Helical minibinder variants against a DUF4180 domain-containing protein

A tryptophan on a helix of the target, a DUF4180 domain-containing protein, marks this site. A tyrosine and an isoleucine lie nearby, with polar and charged residues around them. The binder has 82 residues and meets this surface with two helices. All structures and effects on binding described here come from computation, and none has been measured.

Target sequence: MSTPSPTLVDIGGKRVLQFDAAGPALATGQDTNDLISAAWEHEAEWLALPAARVHPDFFRLETRIAGELIQKFVNYRLQCAVVGDISAYLADSKSLRDFAYETNRGRVFWMLDDMAALTARLTASQG

Starting binder: GLEEIMEILERIKRKLLVILNHLAQIEDFLNRELEKAESEGDEEEAEEVREVQEIVAEIQEIVFSMNEMTIEMKRIVAALAQ

Structure prediction before any mutation:
């Protein structure tokens, strides 16, 4: 039994490591170094994490999992997008809604509906 | 030849990955040391840890620059081999 390996794709001139929708939890707070290593091994600039695989505690800002992951990715010159439906989390937390609004206006971490949204945004920013 | 240069560049990339992994472990250790110093009220120790964290960040930037140059060199070598 094996988990599919992530796939490196070129989107708008950016190298994106796309994680498969099936597999163990990601962004658990204990796998950040593994994610960084995977990105470097594939020479990726972006990681695309399917929302369904992201550990629920990531979206609870008081756990600091999101903040710590984002800080480390910035230090390692990596950008990241969570792609998929997170509306239930957003409904339950004003702080997450505020965070999502601010971080989606930046250049390092995005929470988007799907890979199509990520593709459109990376293609539009070309550059 | 060009194949030998590509092999050397791949070895360089792997060494950079080893350095990256060690930097990540050091960063984790320093974060724990900072939390400990702050919880104990040891401001002198906390300041020393922050200074080391700044040095680690500088080394991280150098490693990122080296990795980007290695990727660019591999691209150039691949193009010349056509």
């Amino acid at each position: 039994m094996s988990t599919p390996s992530p796939t490196l794709v070129d989107i708008g001139g950016k190298r994106v490591l796309q994680f498969d929708a099936a597999g163990p939890a990601l962004a658990t707070g204990q796998d950040t170094n593994d994610l960084i290593s995977a990105a470097w091994e594939h020479e990726a600039e972006w990681l695309a994490l399917p929302a369904a695989r992201v550990h629920p505690d990531f979206f609870r800002l008081e756990t600091r999992i999101a903040g710590e992951l984002i800080q480390k990715f910035v230090n390692y010159r990596l950008q990241c997008a969570v792609v998929g439906d997170i509306s239930a989390y957003l409904a339950d937390s004003k702080s997450l809604r505020d965070f999502a609004y601010e971080t989606n206006r930046g250049r390092v971490f995005w929470m988007l509906d799907d890979m199509a949204a990520l593709t459109a945004r990376l293609t539009a920013s070309q550059g | 030849g060009l194949e030998e240069i590509m092999e050397i560049l791949e070895r360089i990339k792997r060494k950079l990955l080893v350095i990256l992994n060690h930097l990540a472990q050091i960063e984790d250790f320093l974060n724990r040391e900072l939390e400990k110093a702050e919880s104990e009220g040891d401001e002198e120790e906390a300041e020393e840890v922050r200074e080391v964290q700044e040095i680690v960040a500088e080394i991280q930037e150098i490693v990122f620059s080296m990795n980007e140059m290695t990727i660019e060199m591999k691209r150039i070598v691949a193009a010349l081999a056509q």

Each round makes one substitution in the running best, which changes only when a substitution is said to be carried forward.

The first round makes A24L in binder helix 1, where alanine rests against target N33 and forms a backbone hydrogen bond with K72. With this substitution, predicted binding gets far better. Leucine keeps the N33 contact and reaches target I36 and Y76, while binder E27 also settles against Y76. The larger side chain probably fills hydrophobic space that alanine leaves open. A24L is carried forward.

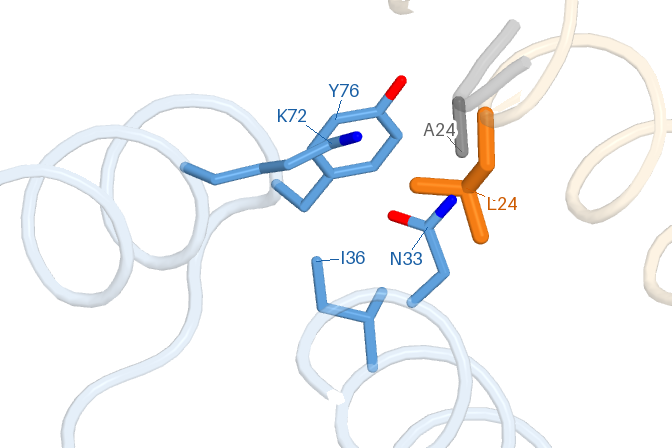
A24L with target N33, I36, K72 and Y76; the old side chain is gray, the new one orange and the target residues blue. Each close-up shows one of several predicted models, with close polar atoms joined by dashes; the text goes by what most predictions agree on, which may be fewer bonds.

Q60R, in helix 2, replaces a glutamine that hydrogen-bonds to target Y76. Introduced into this binder, it has almost no effect on predicted binding. Arginine lies against target N75 and Y76 and bonds to the N75 backbone, apparently an even trade of polar contacts.

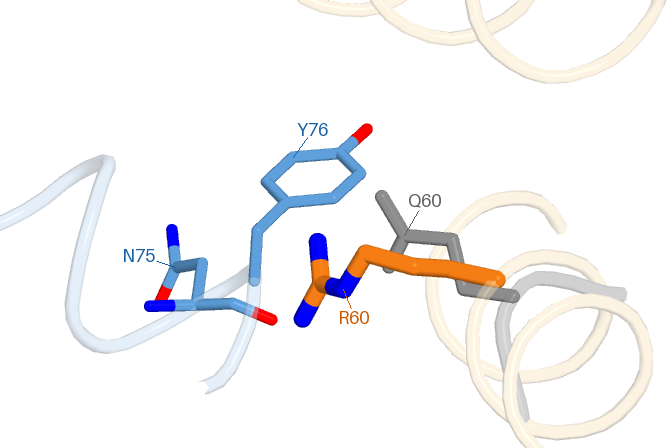
Q60R with target N75 and Y76.

I71Q changes a helix 2 isoleucine that leans on E43, in a target loop. The variant is predicted to underperform the running best. Glutamine touches E43 too, so the contacts do not explain the loss.

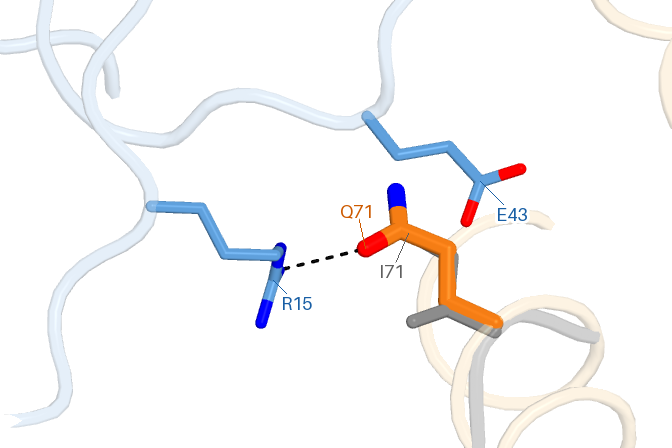
I71Q with target R15 and E43.

K74N replaces the helix 2 lysine that forms a salt bridge with target E43. According to the prediction, this variant binds worse than the running best. Asparagine finds no stable partner, and binder K13 stops resting against target E41. Losing the charge pair is the likely cost.

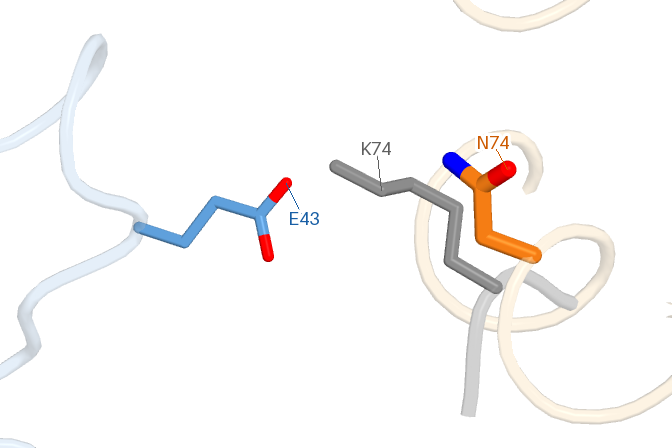
K74N with target E43.

K74Y puts an aromatic ring in place of the same salt-bridging lysine. When it enters the running best, modelled binding is greatly weakened. Tyrosine makes no lasting target contact, and binder K13 again loses its packing with target E41. Bulk seems no substitute for charge, though the contacts do not show why tyrosine fares worse than asparagine.

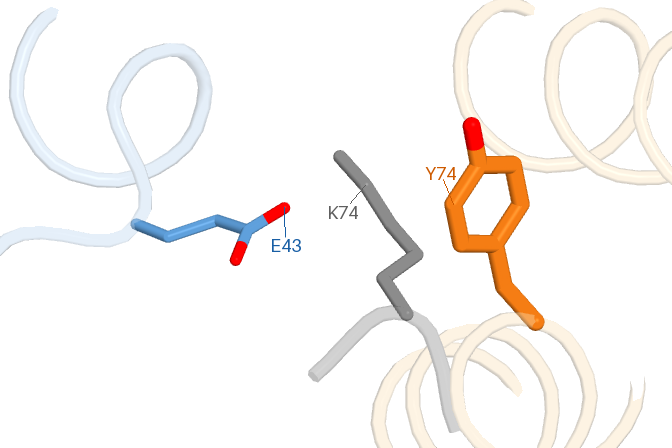
K74Y with target E43.

L20F alters the helix 1 leucine that sits against target W40, the site's tryptophan, and Y76. Here predicted binding gets far worse. Phenylalanine touches both and adds target I36, so touching more residues is not enough. The rigid ring may be the wrong shape for the space.

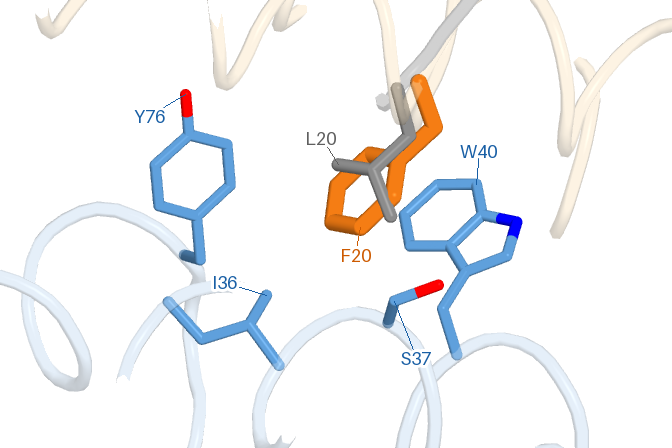
L20F with target I36, S37, W40 and Y76.

K13N replaces a helix 1 lysine that lies along target E41 and E43, bonding to the backbone of the first and pairing with the charge of the second. In this binder, the substitution impairs predicted binding. Asparagine only grazes E43, presumably lacking both the reach and the charge to engage this acidic patch.

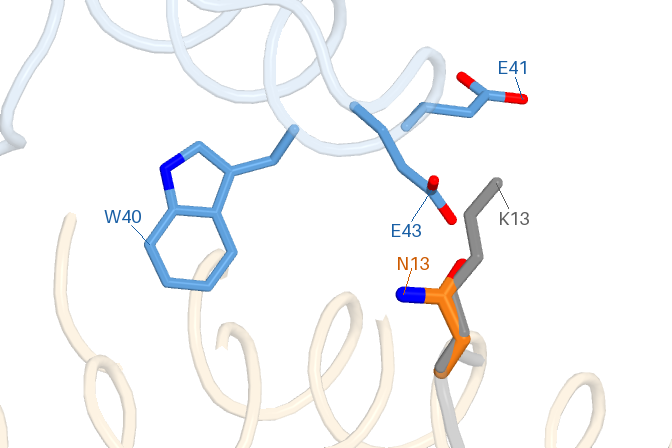
K13N with target W40, E41 and E43.

L20M offers a flexible, unbranched side chain where leucine meets target W40 and Y76. Its computed standing is below the running best. Methionine keeps W40 but loses Y76, and binder V63 and N67 come away from W40, although L17 and L24 gain contact with it. Leucine's branched shape may be better at seating both aromatic rings.

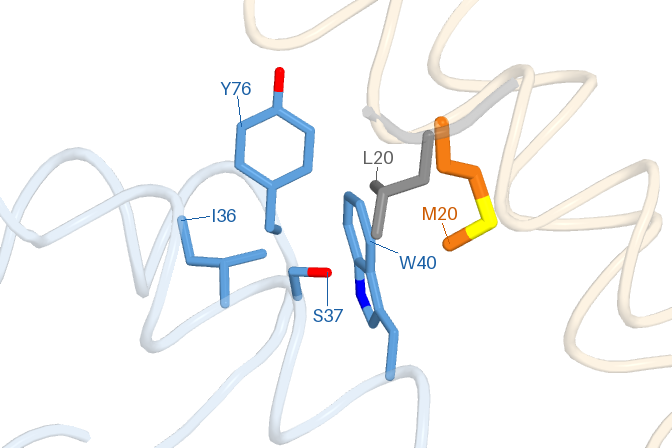
L20M with target I36, S37, W40 and Y76.

Q60I exchanges the glutamine bonded to target Y76 for a nonpolar residue. The prediction has this variant binding worse than the running best. Isoleucine touches Y76 but offers no side-chain hydrogen bond, and binder E27 loses its packing on that ring. A polar group seems useful at this position.

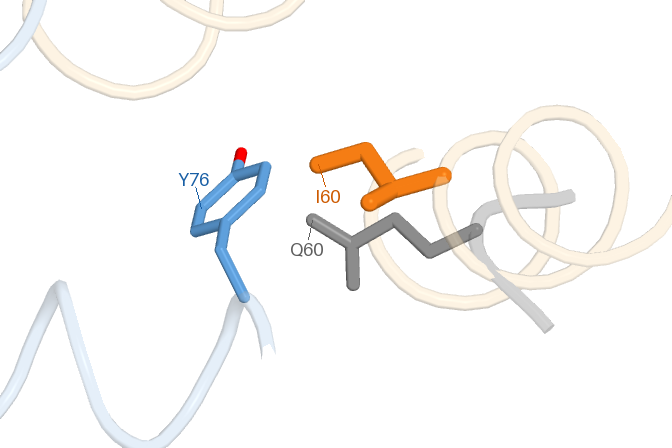
Q60I with target Y76.

L20A cuts the leucine lying against target W40 and Y76 down to a methyl group. With it in the running best, predicted binding is sharply weakened. Alanine reaches only W40 and probably leaves a gap in the hydrophobic middle of the interface.

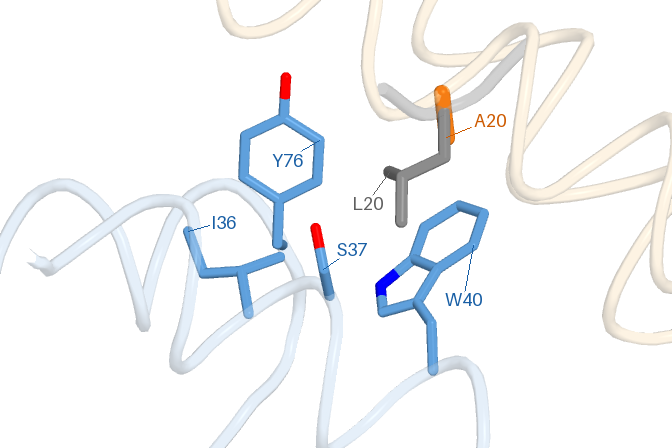
L20A with target I36, S37, W40 and Y76.

L20W places the largest side chain at that same contact with target W40 and Y76. In this case, computed binding gets far worse. The model cannot place the complex reliably, so no new contacts can be described. Crowding is a plausible but unconfirmed cause.

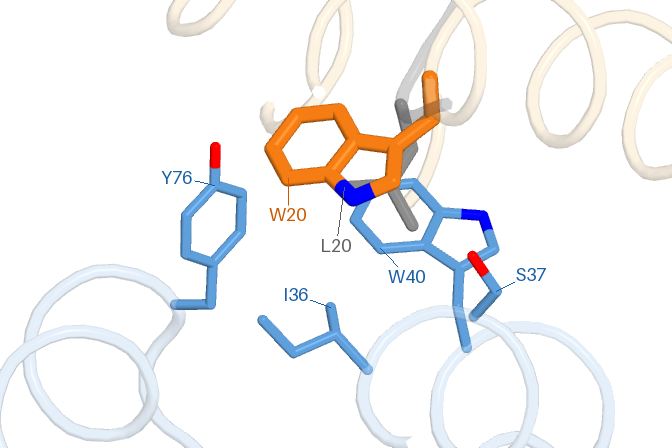
L20W with target I36, S37, W40 and Y76.

E27F replaces a helix 1 glutamate that, in the running best, lies against target Y76 and hydrogen-bonds to it. Introducing it impairs modelled binding. Phenylalanine merely brushes Y76, suggesting that the hydrogen bond is given up with no useful ring stacking in return.

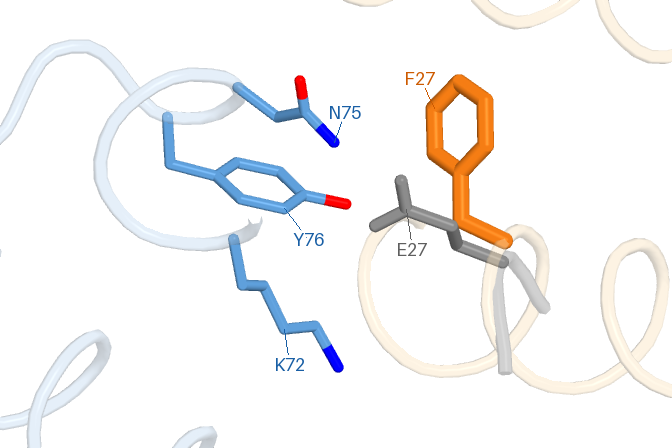
E27F with target K72, N75 and Y76.

L20R brings a charge to the leucine's place against target W40 and Y76. It is predicted to fall far short of the running best. Arginine retains only W40, and binder V63 and F64 both lose contact with that ring. A long, charged side chain probably suits this nonpolar space poorly and disturbs its neighbors.

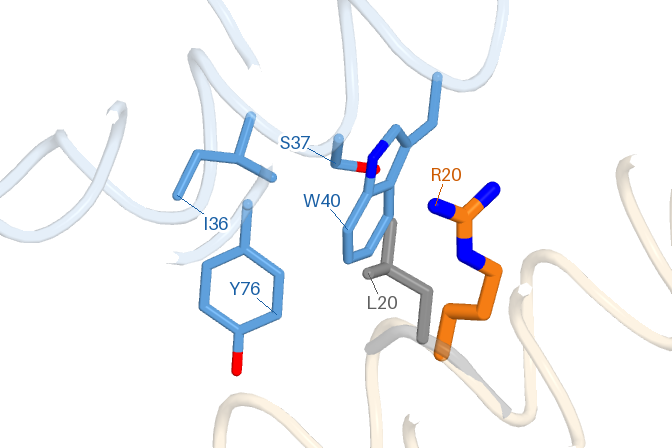
L20R with target I36, S37, W40 and Y76.

D28K reverses the charge of a helix 1 aspartate that hydrogen-bonds to target N33 and forms a salt bridge with K72. According to the prediction, the variant binds worse than the running best. Lysine holds neither partner and may be repelled by K72. A new salt bridge between binder R75 and target E45 evidently does not compensate.

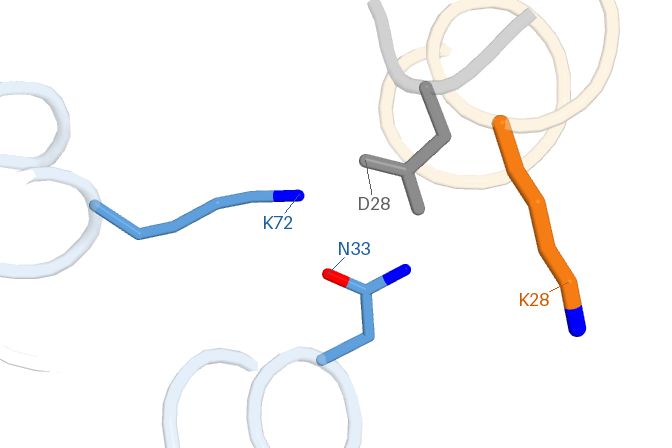
D28K with target N33 and K72.

D28Y swaps the same aspartate, the partner of target N33 and K72, for a neutral ring. Once it is introduced, predicted binding is much weakened. Tyrosine makes no consistent target contact. Both replacements thus point to the value of aspartate's polar interactions, though the contacts leave the larger loss here unexplained.

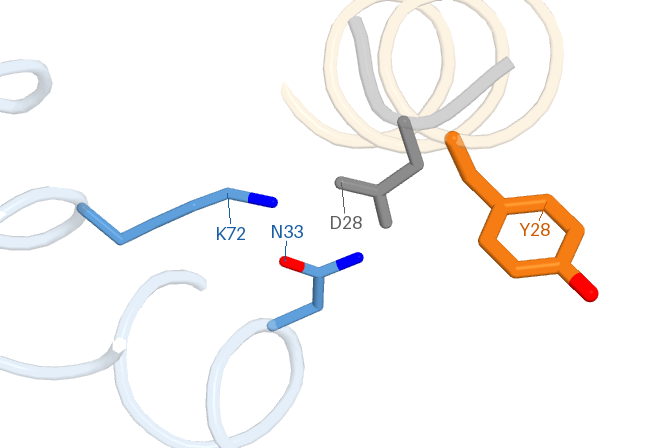
D28Y with target N33 and K72.

F64V shrinks a helix 2 phenylalanine that touches target W40, Y76 and the loop residue R77. With this change, predicted binding gets better. Valine keeps all three contacts, while binder L17 gains target W40 and binder L20 gains target I36 and S37. Binder Q60 loses its hydrogen bond to target Y76. The smaller residue may let helix 1 settle more closely on the target. F64V is carried forward alongside A24L.

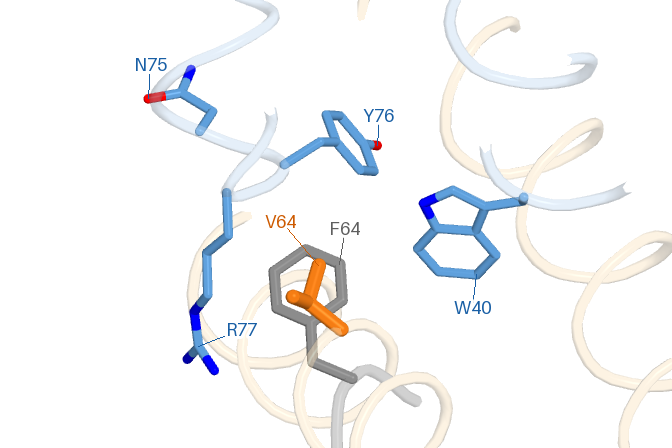
F64V with target W40, N75, Y76 and R77.

K74Q puts a fairly long, neutral side chain in place of the lysine paired with target E43. In the updated binder, it impairs predicted binding. Glutamine scarcely reaches E43, binder K13 loses its hold on target E41, and binder L17 leaves target W40. As with asparagine and tyrosine, the missing positive charge is the likely cause.

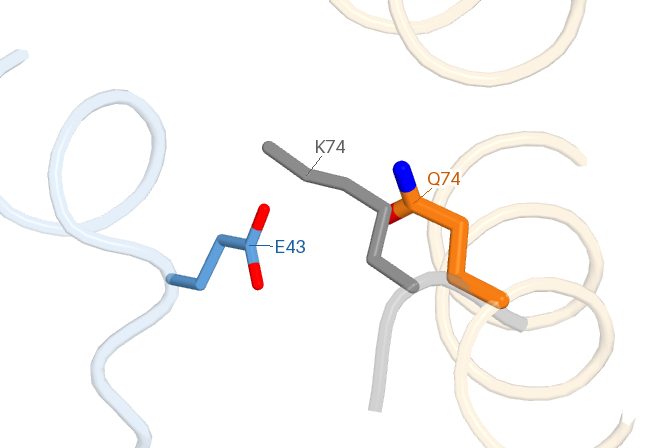
K74Q with target E43.

R14M replaces a helix 1 arginine that forms a salt bridge with target E41. In the prediction, it roughly matches the running best. Methionine has no persistent target contact, so this bridge appears dispensable, perhaps because binder K13 and L17 already engage E41.

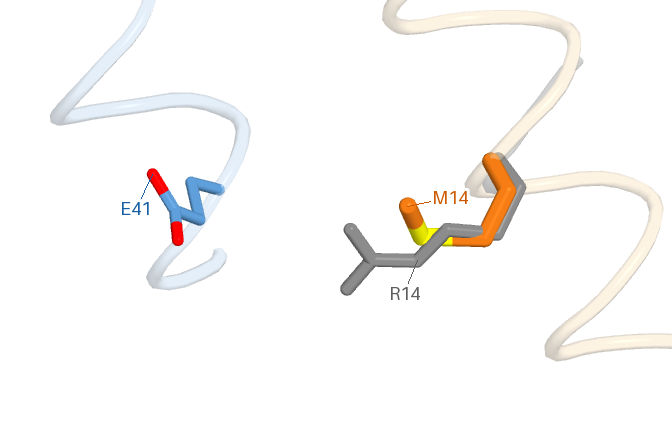
R14M with target E41.

V63M lengthens a helix 2 valine that rests on target W40. The variant is predicted to bind about as well as the running best. Methionine still touches W40, while binder V64 loses that contact and binder S65 loses a hydrogen bond to target R77. The longer side chain seems to rearrange contacts without net benefit.

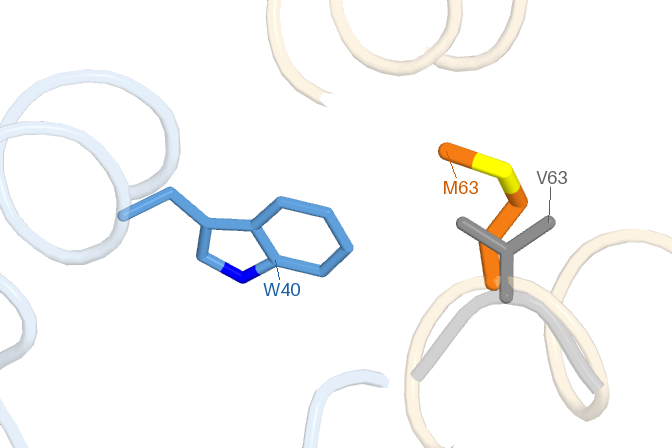
V63M with target W40.

The best design overall carries A24L and F64V. It is predicted to bind far better than the starting binder, and its interface is modelled with confidence.

Final binder: GLEEIMEILERIKRKLLVILNHLLQIEDFLNRELEKAESEGDEEEAEEVREVQEIVAEIQEIVVSMNEMTIEMKRIVAALAQ

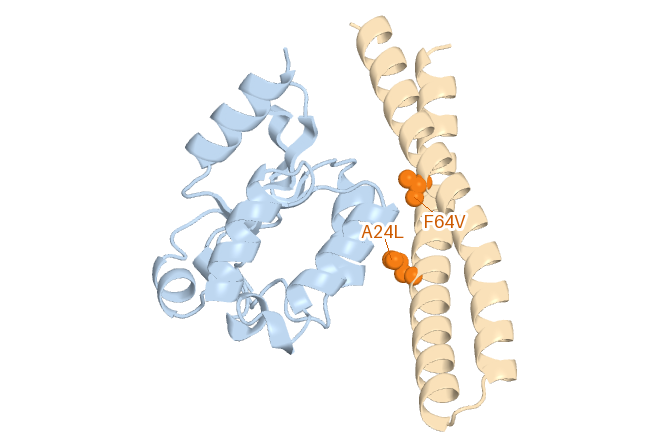
The whole final complex, with the target pale blue, the binder pale orange and the side chains that differ from the start as orange spheres.

The predictions favor a binder that covers target W40, I36 and Y76 with closely fitted aliphatic side chains. That means leucine over alanine at binder position 24, valine over phenylalanine at 64, and leucine at 20, where smaller, aromatic, unbranched and charged replacements all lose ground. Binder L17, V63 and N67 complete the surface around W40, and position 63 also accepts methionine.

Around this core, the predictions favor complementary charges and hydrogen bonds: binder K13 and K74 facing target E43, with isoleucine kept at binder position 71, binder D28 facing target N33 and K72, and binder E27 facing target Y76. Position 60 takes glutamine or arginine, while position 14 can give up its charge. The changes to avoid are reshaping L20, neutralizing either lysine, reversing the charge at 28, and trading the polar residues at 27, 28 or 60 for hydrophobic bulk.